# Editing an antibody against a DUF6036 domain-containing protein

The starting design is an antibody Fv modelled against a DUF6036 domain-containing protein from Microbacteriaceae. All structures here are computed, and each effect on binding is a prediction from the modelled interface, not a measurement.

Target: MTTLNRDAIIDGLRDVIRELHRHGEPASIRIIGGAAILLRYDADRRVTVDIDASIHTNAHLDEIVATIAARRGWPRDWLNNAARTFIPIAAEPLWEPLHDDGVVSIDIATPGSLLAMKLRAARPQRDGADIALLMRLLNVSTVDEAEAVFEHYFPGELPPDKAYPLVESLLAQGLPPAPIPPANPHFGDTRPGAAAR

Starting design: VH: EVQLVESGGGLVQPGGSLRLSCAASGFTLGGHIMHWVRQAPGKGLEWVASIYSRLGLTYYADSVKGRFTISADTSKNTAYLQMNSLRAEDTAVYYCARMPKPTSREKQKGKAYWGQGTLVTVSS VL: DIQMTQSPSSLSASVGDRVTITCRASQSINNYLAWYQQKPGKAPKLLIYSASTLQSGVPSRFSGSRSGTDFTLTISSLQPEDFATYYCQQYYFSLRHPTFGQGTKVEIK

Backbone model:
């Protein structure tokens, strides 16, 4: 099973940006999940199997993604456009900018929106470390505060019952120290014909 | 013992400004949702604004959006309501409150505390 | 926004009477409904939360119930100290927009 570390994610996104520029096709790419954490909040996070995103473009994205996957030996859906159903619709702030070159923009989900989405999924084995990190970044120190972050992004809902003992256990263990934020990735000159520099 | 004490009400002309204060004791205000609720003379209760200051979350009723600002000073354990561009229909007793919230946390259920209220009169 | 329609707006009753006040939510609010009592010149006092749970220190003659989006406060045997105005309040949106019913004034006679 192929997994993506931070460098692989950056390289894959560079390839996507290059192809979008070659075809003159604008795109907005909004990243959630483990890839968002790897890109913006913790470069040392465990690897992920794909990039979950909400993507707006007129380009033939499936073809671009599949071509890159074939060249790199990655899964066909290493970048997917399936995130929309998980994204809160009634709350700000949802996104932080990562890249914008006038043709392609890439945004990352905020720590608050990521925490809310992961609490909603309530997967202790898969999300525990991410939830602990996100609570550290938000200075969430009580279950009540985690519940309030959730209510902000998903009004009218409560976290699943499983989320409460998970948050309690993580707080009792002590949250990890905040990582040093990684440098913003440099997506470089992705236009066709750029000389080796 | 939990107490909420409002102050800063008074008589003001239309278009004027006032700042209300809500001093909390017996709990740490910044770790809870705090509300301003108003009651015009002879009328019912109307929610005005909310703050969860430790998380930086604020909310406003449509009737006051753009004119009122809720804030808090955690070092003084005090919430504030800055009221600008006041209108006659803003005339009310203003309460600071901690009200029930959805929760699965048994110890947090049924928490409600209200101050005594402070009167704001907006009149020429 | 969630509208809370409370009825009646007022009622007259005698000591010992059974009093019923209703509140209807414009959408599902689960059981996130509170009942308050307010006397003139005083702040509201919480009687019931979670639709049917009595607050500590509230007499057992007060009870609350829910059927779908319809909520009821019942006073089984009205006492002299129960003459007040009663409000329902939804807290389904406790951060963003808690809303109140219009109130029910309970008067002697």
């Amino acid at each position: 099973m192929t997994t993506l570390n931070r460098d692989a994610i950056i390289d894959g996104l560079r390839d996507v940006i290059r192809e979008l520029h070659r075809h003159g096709e604008p795109a907005s790419i909004r990243i959630i999940g483990g890839a968002a954490i790897l890109l913006r909040y913790d470069a040392d996070r465990r690897v992920t199997v794909d990039i979950d995103a909400s993507i707006h473009t007129n380009a033939h994205l499936d073809e671009i993604v599949a071509t890159i996957a074939a060249r790199r030996g990655w899964p066909r859906d290493w970048l997917n456009n399936a995130a929309r159903t998980f994204i809160p619709i009634a709350a700000e702030p949802l996104w932080e900018p990562l890249h914008d070159d006038g043709v392609v923009s890439i945004d990352i989900a905020t720590p608050g929106s990521l925490l809310a989405m992961k609490l909603r999924a309530a997967r202790p084995q898969r999300d525990g470390a991410d939830i602990a990190l996100l609570m550290r970044l938000l200075n969430v120190s009580t279950v009540d505060e985690a519940e309030a972050v959730f209510e902000h992004y998903f009004p009218g809902e409560l976290p699943p019952d499983k989320a409460y003992p998970l948050v309690e256990s993580l707080l009792a263990q002590g949250l990890p120290p905040a990582p040093i934020p990684p440098a913003n990735p440099h997506f470089g000159d992705t236009r066709p014909g750029a000389a080796a520099r | 013992e939990v107490q909420l004490v409002e102050s800063g009400g008074g008589l003001v002309q239309p278009g004027g400004s006032l700042r209300l204060s809500c001093a909390a004791s017996g709990f740490t205000l910044g770790g809870h949702i705090m509300h301003w609720v108003r009651q015009a003379p002879g009328k019912g209760l109307e929610w005005v604004a909310s703050i969860y200051s430790r998380l930086g979350l604020t909310y406003y009723a449509d009737s006051v959006k753009g004119r009122f600002t809720i804030s808090a000073d955690t070092s003084k354990n005090t919430a504030y309501l800055q009221m600008n561009s006041l209108r006659a229909e803003d005339t009310a007793v203003y309460y600071c409150a901690r009200m029930p919230k959805p929760t699965s946390r048994e110890k947090q259920k049924g928490k409600a505390y209200w101050g005594q209220g402070t009167l704001v009169t907006v009149s020429s | 926004d969630i509208q809370m329609t409370q009825s009646p707006s007022s009622l007259s009753a005698s000591v010992g009477d059974r009093v019923t006040i209703t509140c209807r939510a414009s959408q599902s609010i689960n059981n996130y409904l509170a009942w308050y009592q307010q006397k003139p010149g005083k702040a509201p006092k919480l009687l019931i939360y979670s639709a049917s749970t009595l607050q500590s220190g509230v007499p057992s003659r007060f009870s609350g119930s829910r059927s779908g989006t319809d909520f009821t406060l019942t006073i089984s045997s009205l006492q002299p100290e129960d003459f007040a105005t009663y409000y329902c309040q939804q807290y389904y949106f406790s951060l963003r927009h808690p809303t109140f019913g219009q109130g029910t004034k309970v008067e002697i006679k």

Antibody residues are marked HC (heavy chain) or LC (light chain) and numbered sequentially along each chain. Unmarked residues are the target's.

The antibody sits on an acidic helix and the loop that follows it. CDR-H2 lies against Glu145, Ala148, Val149 and His152. CDR-H3 reaches Asp144, Glu147 and, on a neighbouring helix, Tyr164. CDR-L3 covers Glu151, Pro155 and Gly156. Each mutant is made from, and compared with, the best design so far, called the working design.

## LC tyrosine 32 to isoleucine

Could you tell me whether changing LC tyrosine 32 to isoleucine tends to improve or spoil predicted binding?

It tends to spoil it badly. LC Tyr32, in CDR-L1, only grazes Leu158, yet the mutant has no reliable placement on the target. So slight a contact does not explain the loss.

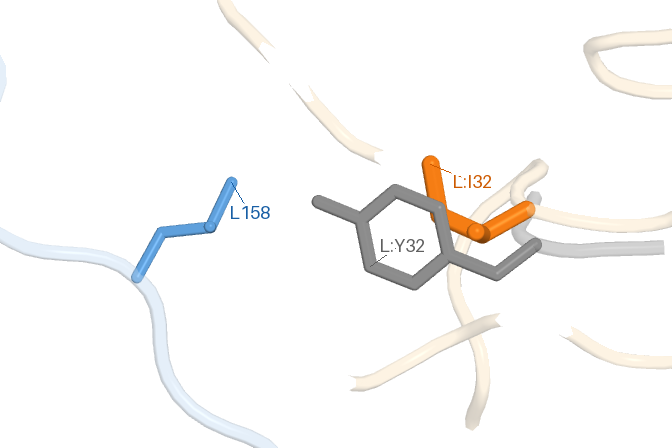
LC tyrosine 32 to isoleucine near Leu158, laid onto the earlier pose, with the old side chain gray, the new one orange and target residues blue. Dashes in these pictures mark polar contacts in a single prediction; a bond that most other predictions lack is treated as absent in the text.

## HC tyrosine 59 to serine

Good or bad for predicted binding: HC tyrosine 59 to serine?

Very bad. HC Tyr59, in CDR-H2, rests against His152 and hydrogen bonds to it, whereas the mutant cannot be placed with confidence. Serine keeps a hydroxyl but probably lacks the reach and surface for either job.

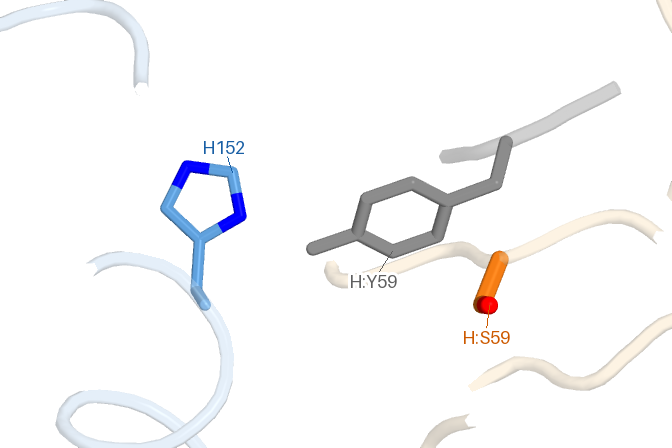
HC tyrosine 59 to serine, beside His152.

## HC leucine 55 to tyrosine, leucine 57 to valine and arginine 105 to methionine

What are HC leucine 55 to tyrosine, leucine 57 to valine and arginine 105 to methionine likely to do to binding?

Likely diminish it sharply. The two CDR-H2 leucines cover Glu145, Val149 and His152, while HC Arg105 in CDR-H3 lies against Val143 and Tyr164 and forms a salt bridge with Asp144. No dependable pose emerges for the mutant. Altered fit or lost charge could be responsible, but no edit can be singled out.

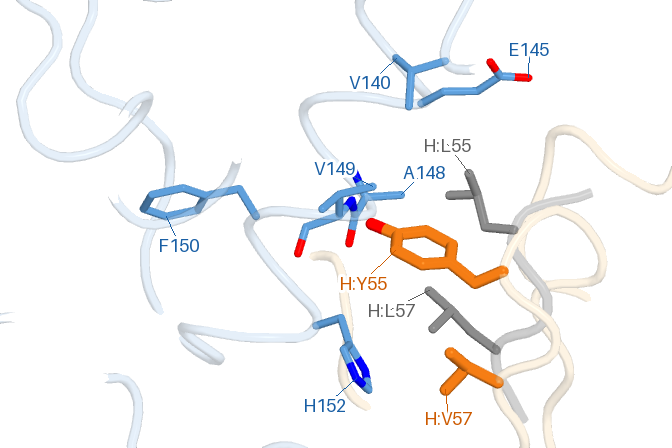
HC leucine 55 to tyrosine and leucine 57 to valine, laid onto the earlier pose near Glu145, Val149 and His152.

## HC leucine 57 to phenylalanine, lysine 101 to arginine and serine 104 to arginine

Consider HC leucine 57 to phenylalanine, lysine 101 to arginine and serine 104 to arginine. Do they raise, lower or preserve predicted binding?

They raise it. HC Phe57 keeps the contact with His152. In CDR-H3, HC Arg101 retains the salt bridge to Glu147 and adds a hydrogen bond to the Asp144 backbone. HC Arg104 keeps the serine's contacts with Glu147 and Tyr164, and also reaches Leu158, the Pro159 backbone and Asp161, where it forms a salt bridge.

Long, positive side chains plausibly suit this acidic surface, though the three edits share the credit. The mutant becomes the working design.

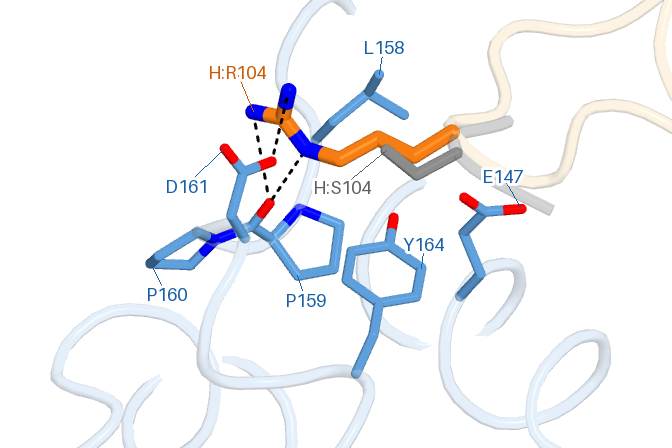
HC serine 104 to arginine, among Glu147, Leu158, Pro159, Asp161 and Tyr164.

## HC threonine 103 to serine

What is the predicted binding consequence of HC threonine 103 to serine?

None. Either CDR-H3 residue hydrogen bonds to Glu147, suggesting that the threonine's methyl group matters little. LC Arg96 loses contact with Pro155 at no evident cost. The working design keeps its threonine.

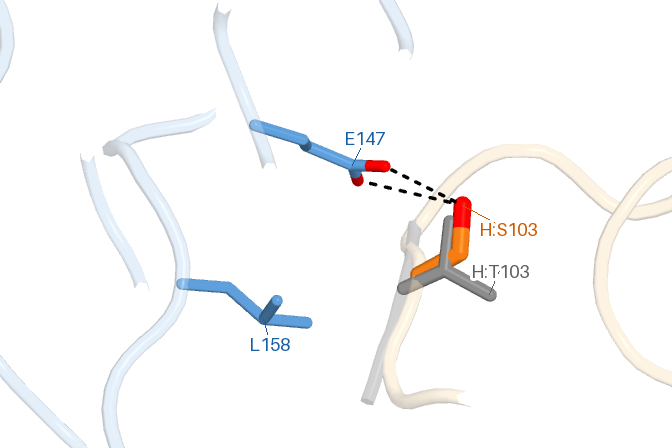
HC threonine 103 to serine, near Glu147 and Leu158.

## LC tyrosine 92 to valine

Does changing LC tyrosine 92 to valine tend to improve or spoil modelled binding?

It tends to improve it. The CDR-L3 tyrosine lies on Pro155 and Gly156, while valine merely brushes Glu151 and Gly156. The gains are elsewhere: LC Phe93 meets Gly156, the LC Ser94 backbone bonds to Glu151, and HC Arg101 pairs with Asp144. In exchange, HC Pro102 loses Glu151 and LC Arg96 loses its bond to the Ala90 backbone.

The smaller side chain may let its neighbours settle more favorably. This edit joins the working design.

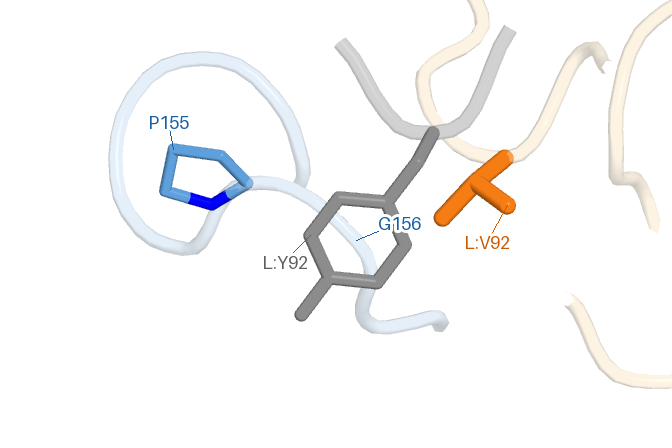
LC tyrosine 92 to valine, beside Pro155 and Gly156.

## HC arginine 105 to histidine

Good or bad for predicted binding: HC arginine 105 to histidine?

Neither good nor bad. The arginine lies against Val143 and Tyr164 and forms salt bridges with Asp144 and Glu168. Histidine only touches and hydrogen bonds to Asp144, so those salt bridges appear dispensable. The working design is unchanged.

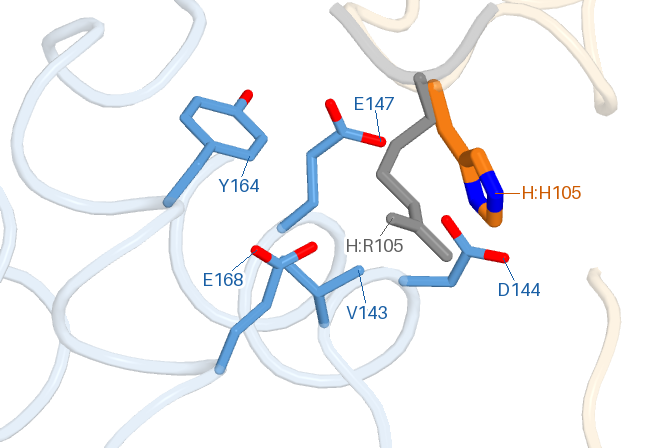
HC arginine 105 to histidine, with Val143, Asp144, Tyr164 and Glu168.

## HC tyrosine 52 to asparagine, phenylalanine 57 to isoleucine and threonine 103 to valine

What are HC tyrosine 52 to asparagine, phenylalanine 57 to isoleucine and threonine 103 to valine likely to do to binding?

Likely diminish it greatly. The edits remove one CDR-H2 ring from Glu145 and Ala148, another from Val149 and His152, and the hydroxyl that bonds to Glu147. The mutant finds no trustworthy pose, and any of these losses could contribute.

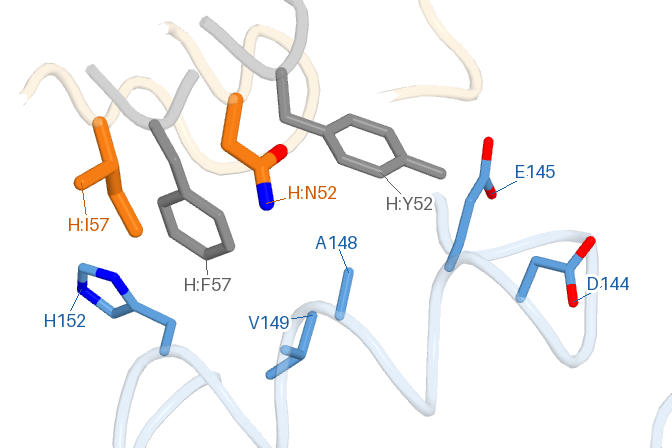
HC phenylalanine 57 to isoleucine and tyrosine 52 to asparagine, laid onto the earlier pose near Glu145, Ala148, Val149 and His152.

## HC glutamine 108 to asparagine, LC phenylalanine 93 to tryptophan and LC arginine 96 to threonine

Consider HC glutamine 108 to asparagine, LC phenylalanine 93 to tryptophan and LC arginine 96 to threonine. Do they raise, lower or preserve predicted binding?

They lower it. HC Asn108, in CDR-H3, still hydrogen bonds to Asp144 but no longer nestles against it. In CDR-L3, LC Trp93 keeps Pro155 but loses Gly156, and LC Thr96 gives up the arginine's bond to the His152 backbone, making no lasting contact. HC Arg101 trades Asp144 for Glu151. Thinner contact at all three edited sites may add up to the decline.

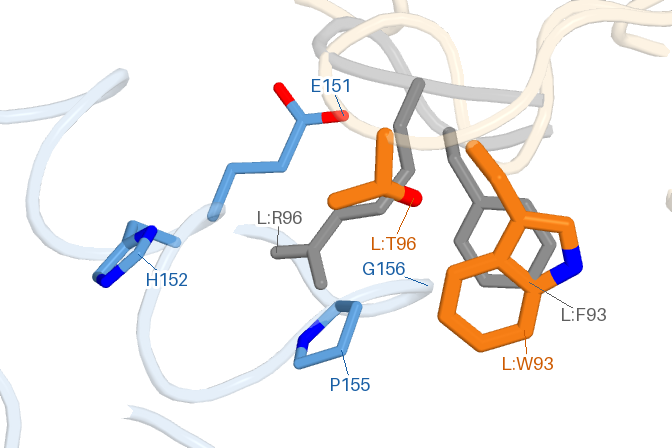
LC phenylalanine 93 to tryptophan and arginine 96 to threonine, near His152, Pro155 and Gly156.

## HC leucine 55 to aspartate, threonine 103 to aspartate and arginine 105 to asparagine

In a word or two, what is the predicted binding consequence of HC leucine 55 to aspartate, threonine 103 to aspartate and arginine 105 to asparagine?

Steep decline. The aspartates replace residues that touch Glu145 and Glu147, and asparagine removes the positive charge beside Asp144 and Glu168. No convincing pose results. Repulsion from the acidic helix is a reasonable guess, although the edits cannot be separated.

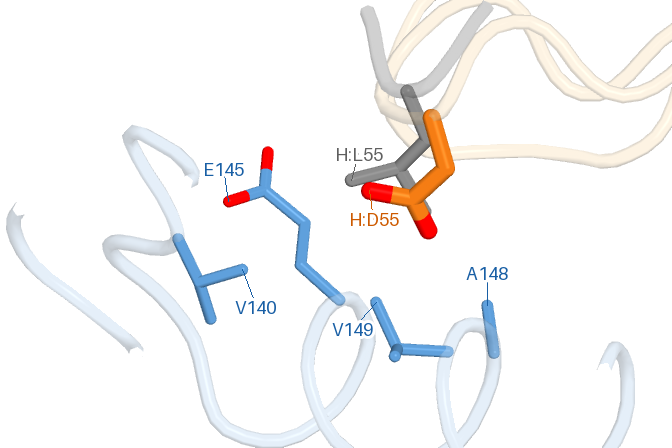
HC leucine 55 to aspartate, laid onto the earlier pose near Glu145 and Val149.

## HC arginine 54 to lysine, HC tyrosine 59 to phenylalanine and LC arginine 96 to glutamine

Do HC arginine 54 to lysine, HC tyrosine 59 to phenylalanine and LC arginine 96 to glutamine tend to improve or spoil predicted binding?

They tend to spoil it severely. HC Lys54, in CDR-H2, keeps the arginine's bonds to the Asn139 backbone, Ser141 and Glu145. HC Phe59 still touches His152 but cannot hydrogen bond to it, and LC Gln96 loses the bond to its backbone. LC Leu95 also loses Glu151 and His152. The weakened hold around His152 is the likeliest cause.

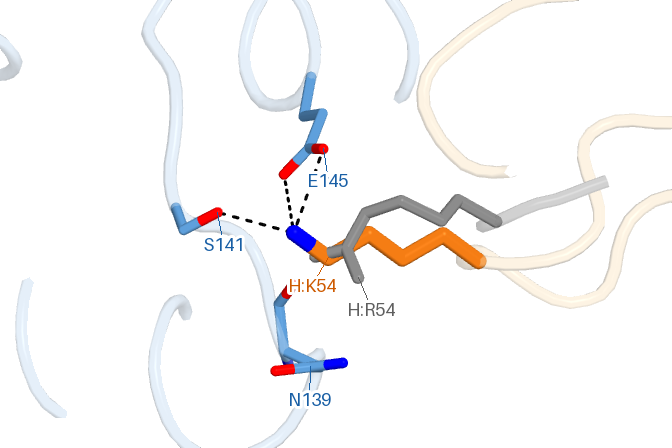
HC arginine 54 to lysine, with Asn139, Ser141 and Glu145.

## HC phenylalanine 57 to asparagine

Good or bad for predicted binding: HC phenylalanine 57 to asparagine?

Very bad. The phenylalanine covers Val149 and His152. Asparagine hydrogen bonds to His152 and the target's Glu92 backbone, but leaves Val149. The antibody shifts, HC Tyr52 comes away from Glu145 and Ala148, and HC Arg54 loses Ser141. New hydrogen bonds seem a poor substitute for hydrophobic bulk here.

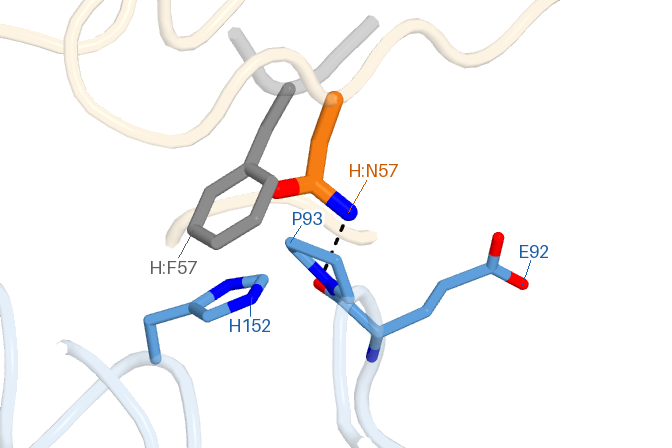
HC phenylalanine 57 to asparagine near the target's Glu92, Pro93 and His152, with the old binder laid onto the new pose.

## HC proline 102 to methionine

What's HC proline 102 to methionine likely to do to binding?

Likely enhance it. This CDR-H3 proline only skims Glu147 and Leu158, whereas methionine fits against Glu151, Gly156, Glu157 and Leu158. HC Arg101 switches from Asp144 to Glu151, and LC Arg96 gains another hydrogen bond to His152. The long, flexible side chain probably fills space that proline leaves empty. The mutant becomes the working design.

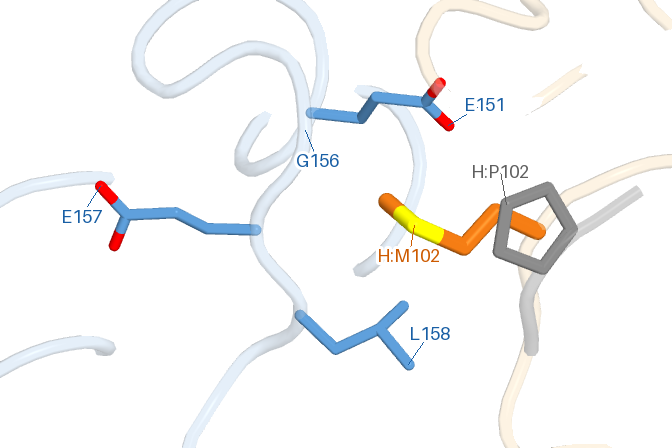
HC proline 102 to methionine, among Glu151, Gly156, Glu157 and Leu158.

## HC arginine 54 to lysine

Consider HC arginine 54 to lysine on its own. Does it raise, lower or preserve predicted binding?

Preserves it. Lysine keeps the Glu145 salt bridge and Ser141 hydrogen bond, and touches Asn139 without bonding to its backbone. Either positive residue seems adequate, which points toward HC Phe59, LC Gln96 or both as the trouble in the earlier triple mutant. The arginine stays.

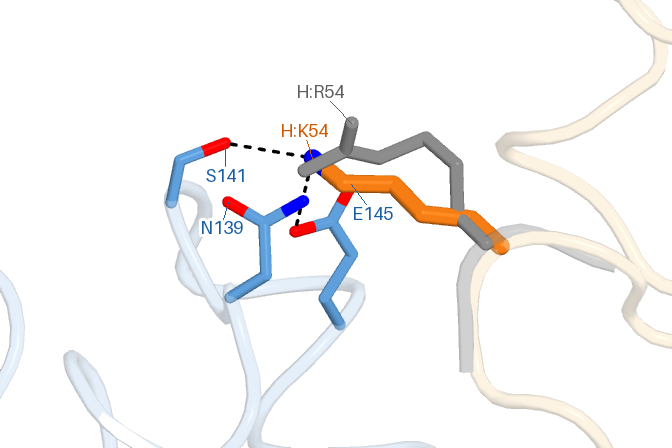
HC arginine 54 to lysine, beside Asn139, Ser141 and Glu145.

## HC arginine 105 to histidine, alongside HC methionine 102

What is the predicted binding consequence of HC arginine 105 to histidine in the current working design?

None. The salt bridges to Asp144 and Glu168 go, as does the Tyr164 contact, and histidine just grazes Val143 and Asp144. The LC Leu95 backbone gains a bond to Glu151. Again the arginine looks replaceable, and the working design stands.

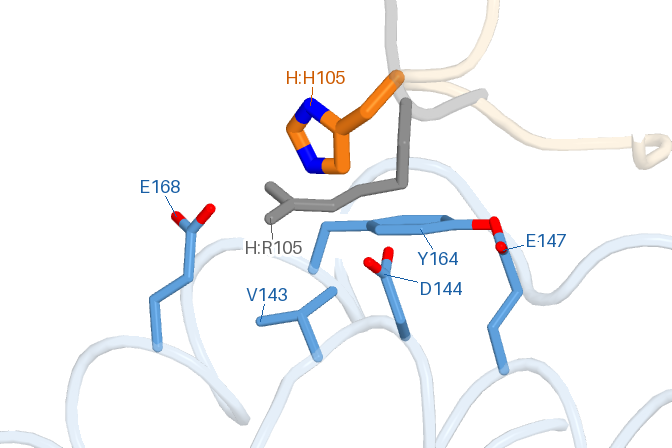
HC arginine 105 to histidine, near Val143, Asp144, Tyr164 and Glu168.

## The resulting design

The best design carries HC Phe57, HC Arg101, HC Met102, HC Arg104 and LC Val92. Its interface is confidently modelled, and it is predicted to bind far better than the starting design.

Final design: VH: EVQLVESGGGLVQPGGSLRLSCAASGFTLGGHIMHWVRQAPGKGLEWVASIYSRLGFTYYADSVKGRFTISADTSKNTAYLQMNSLRAEDTAVYYCARMPRMTRREKQKGKAYWGQGTLVTVSS VL: DIQMTQSPSSLSASVGDRVTITCRASQSINNYLAWYQQKPGKAPKLLIYSASTLQSGVPSRFSGSRSGTDFTLTISSLQPEDFATYYCQQYVFSLRHPTFGQGTKVEIK

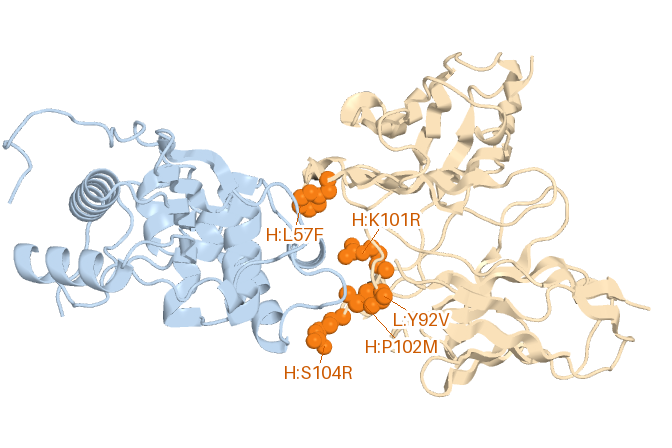
The final complex, with the target pale blue, the binder pale orange and side chains that differ from the start as orange spheres.

## What does this target want from a binder?

The predictions favor a close hold around His152: a large hydrophobic residue at HC 57, tyrosine at HC 59 and probably arginine at LC 96. HC Tyr52 and HC Leu55 cover the adjoining helix, though neither is tested alone. Beside the following loop, the models prefer methionine to proline at HC 102 and valine to tyrosine at LC 92.

For the acidic residues, they favor arginine or lysine at HC 54 facing Glu145, and threonine or serine at HC 103 facing Glu147. Arginines at HC 101 and HC 104, part of a favorable combined edit, reach Glu151 and Asp161. HC 105 accepts histidine as readily as arginine.

The predictions argue against small polar residues at HC 57 or HC 59, against isoleucine in place of LC Tyr32 and, less certainly, against adding negative charge opposite the acidic helix.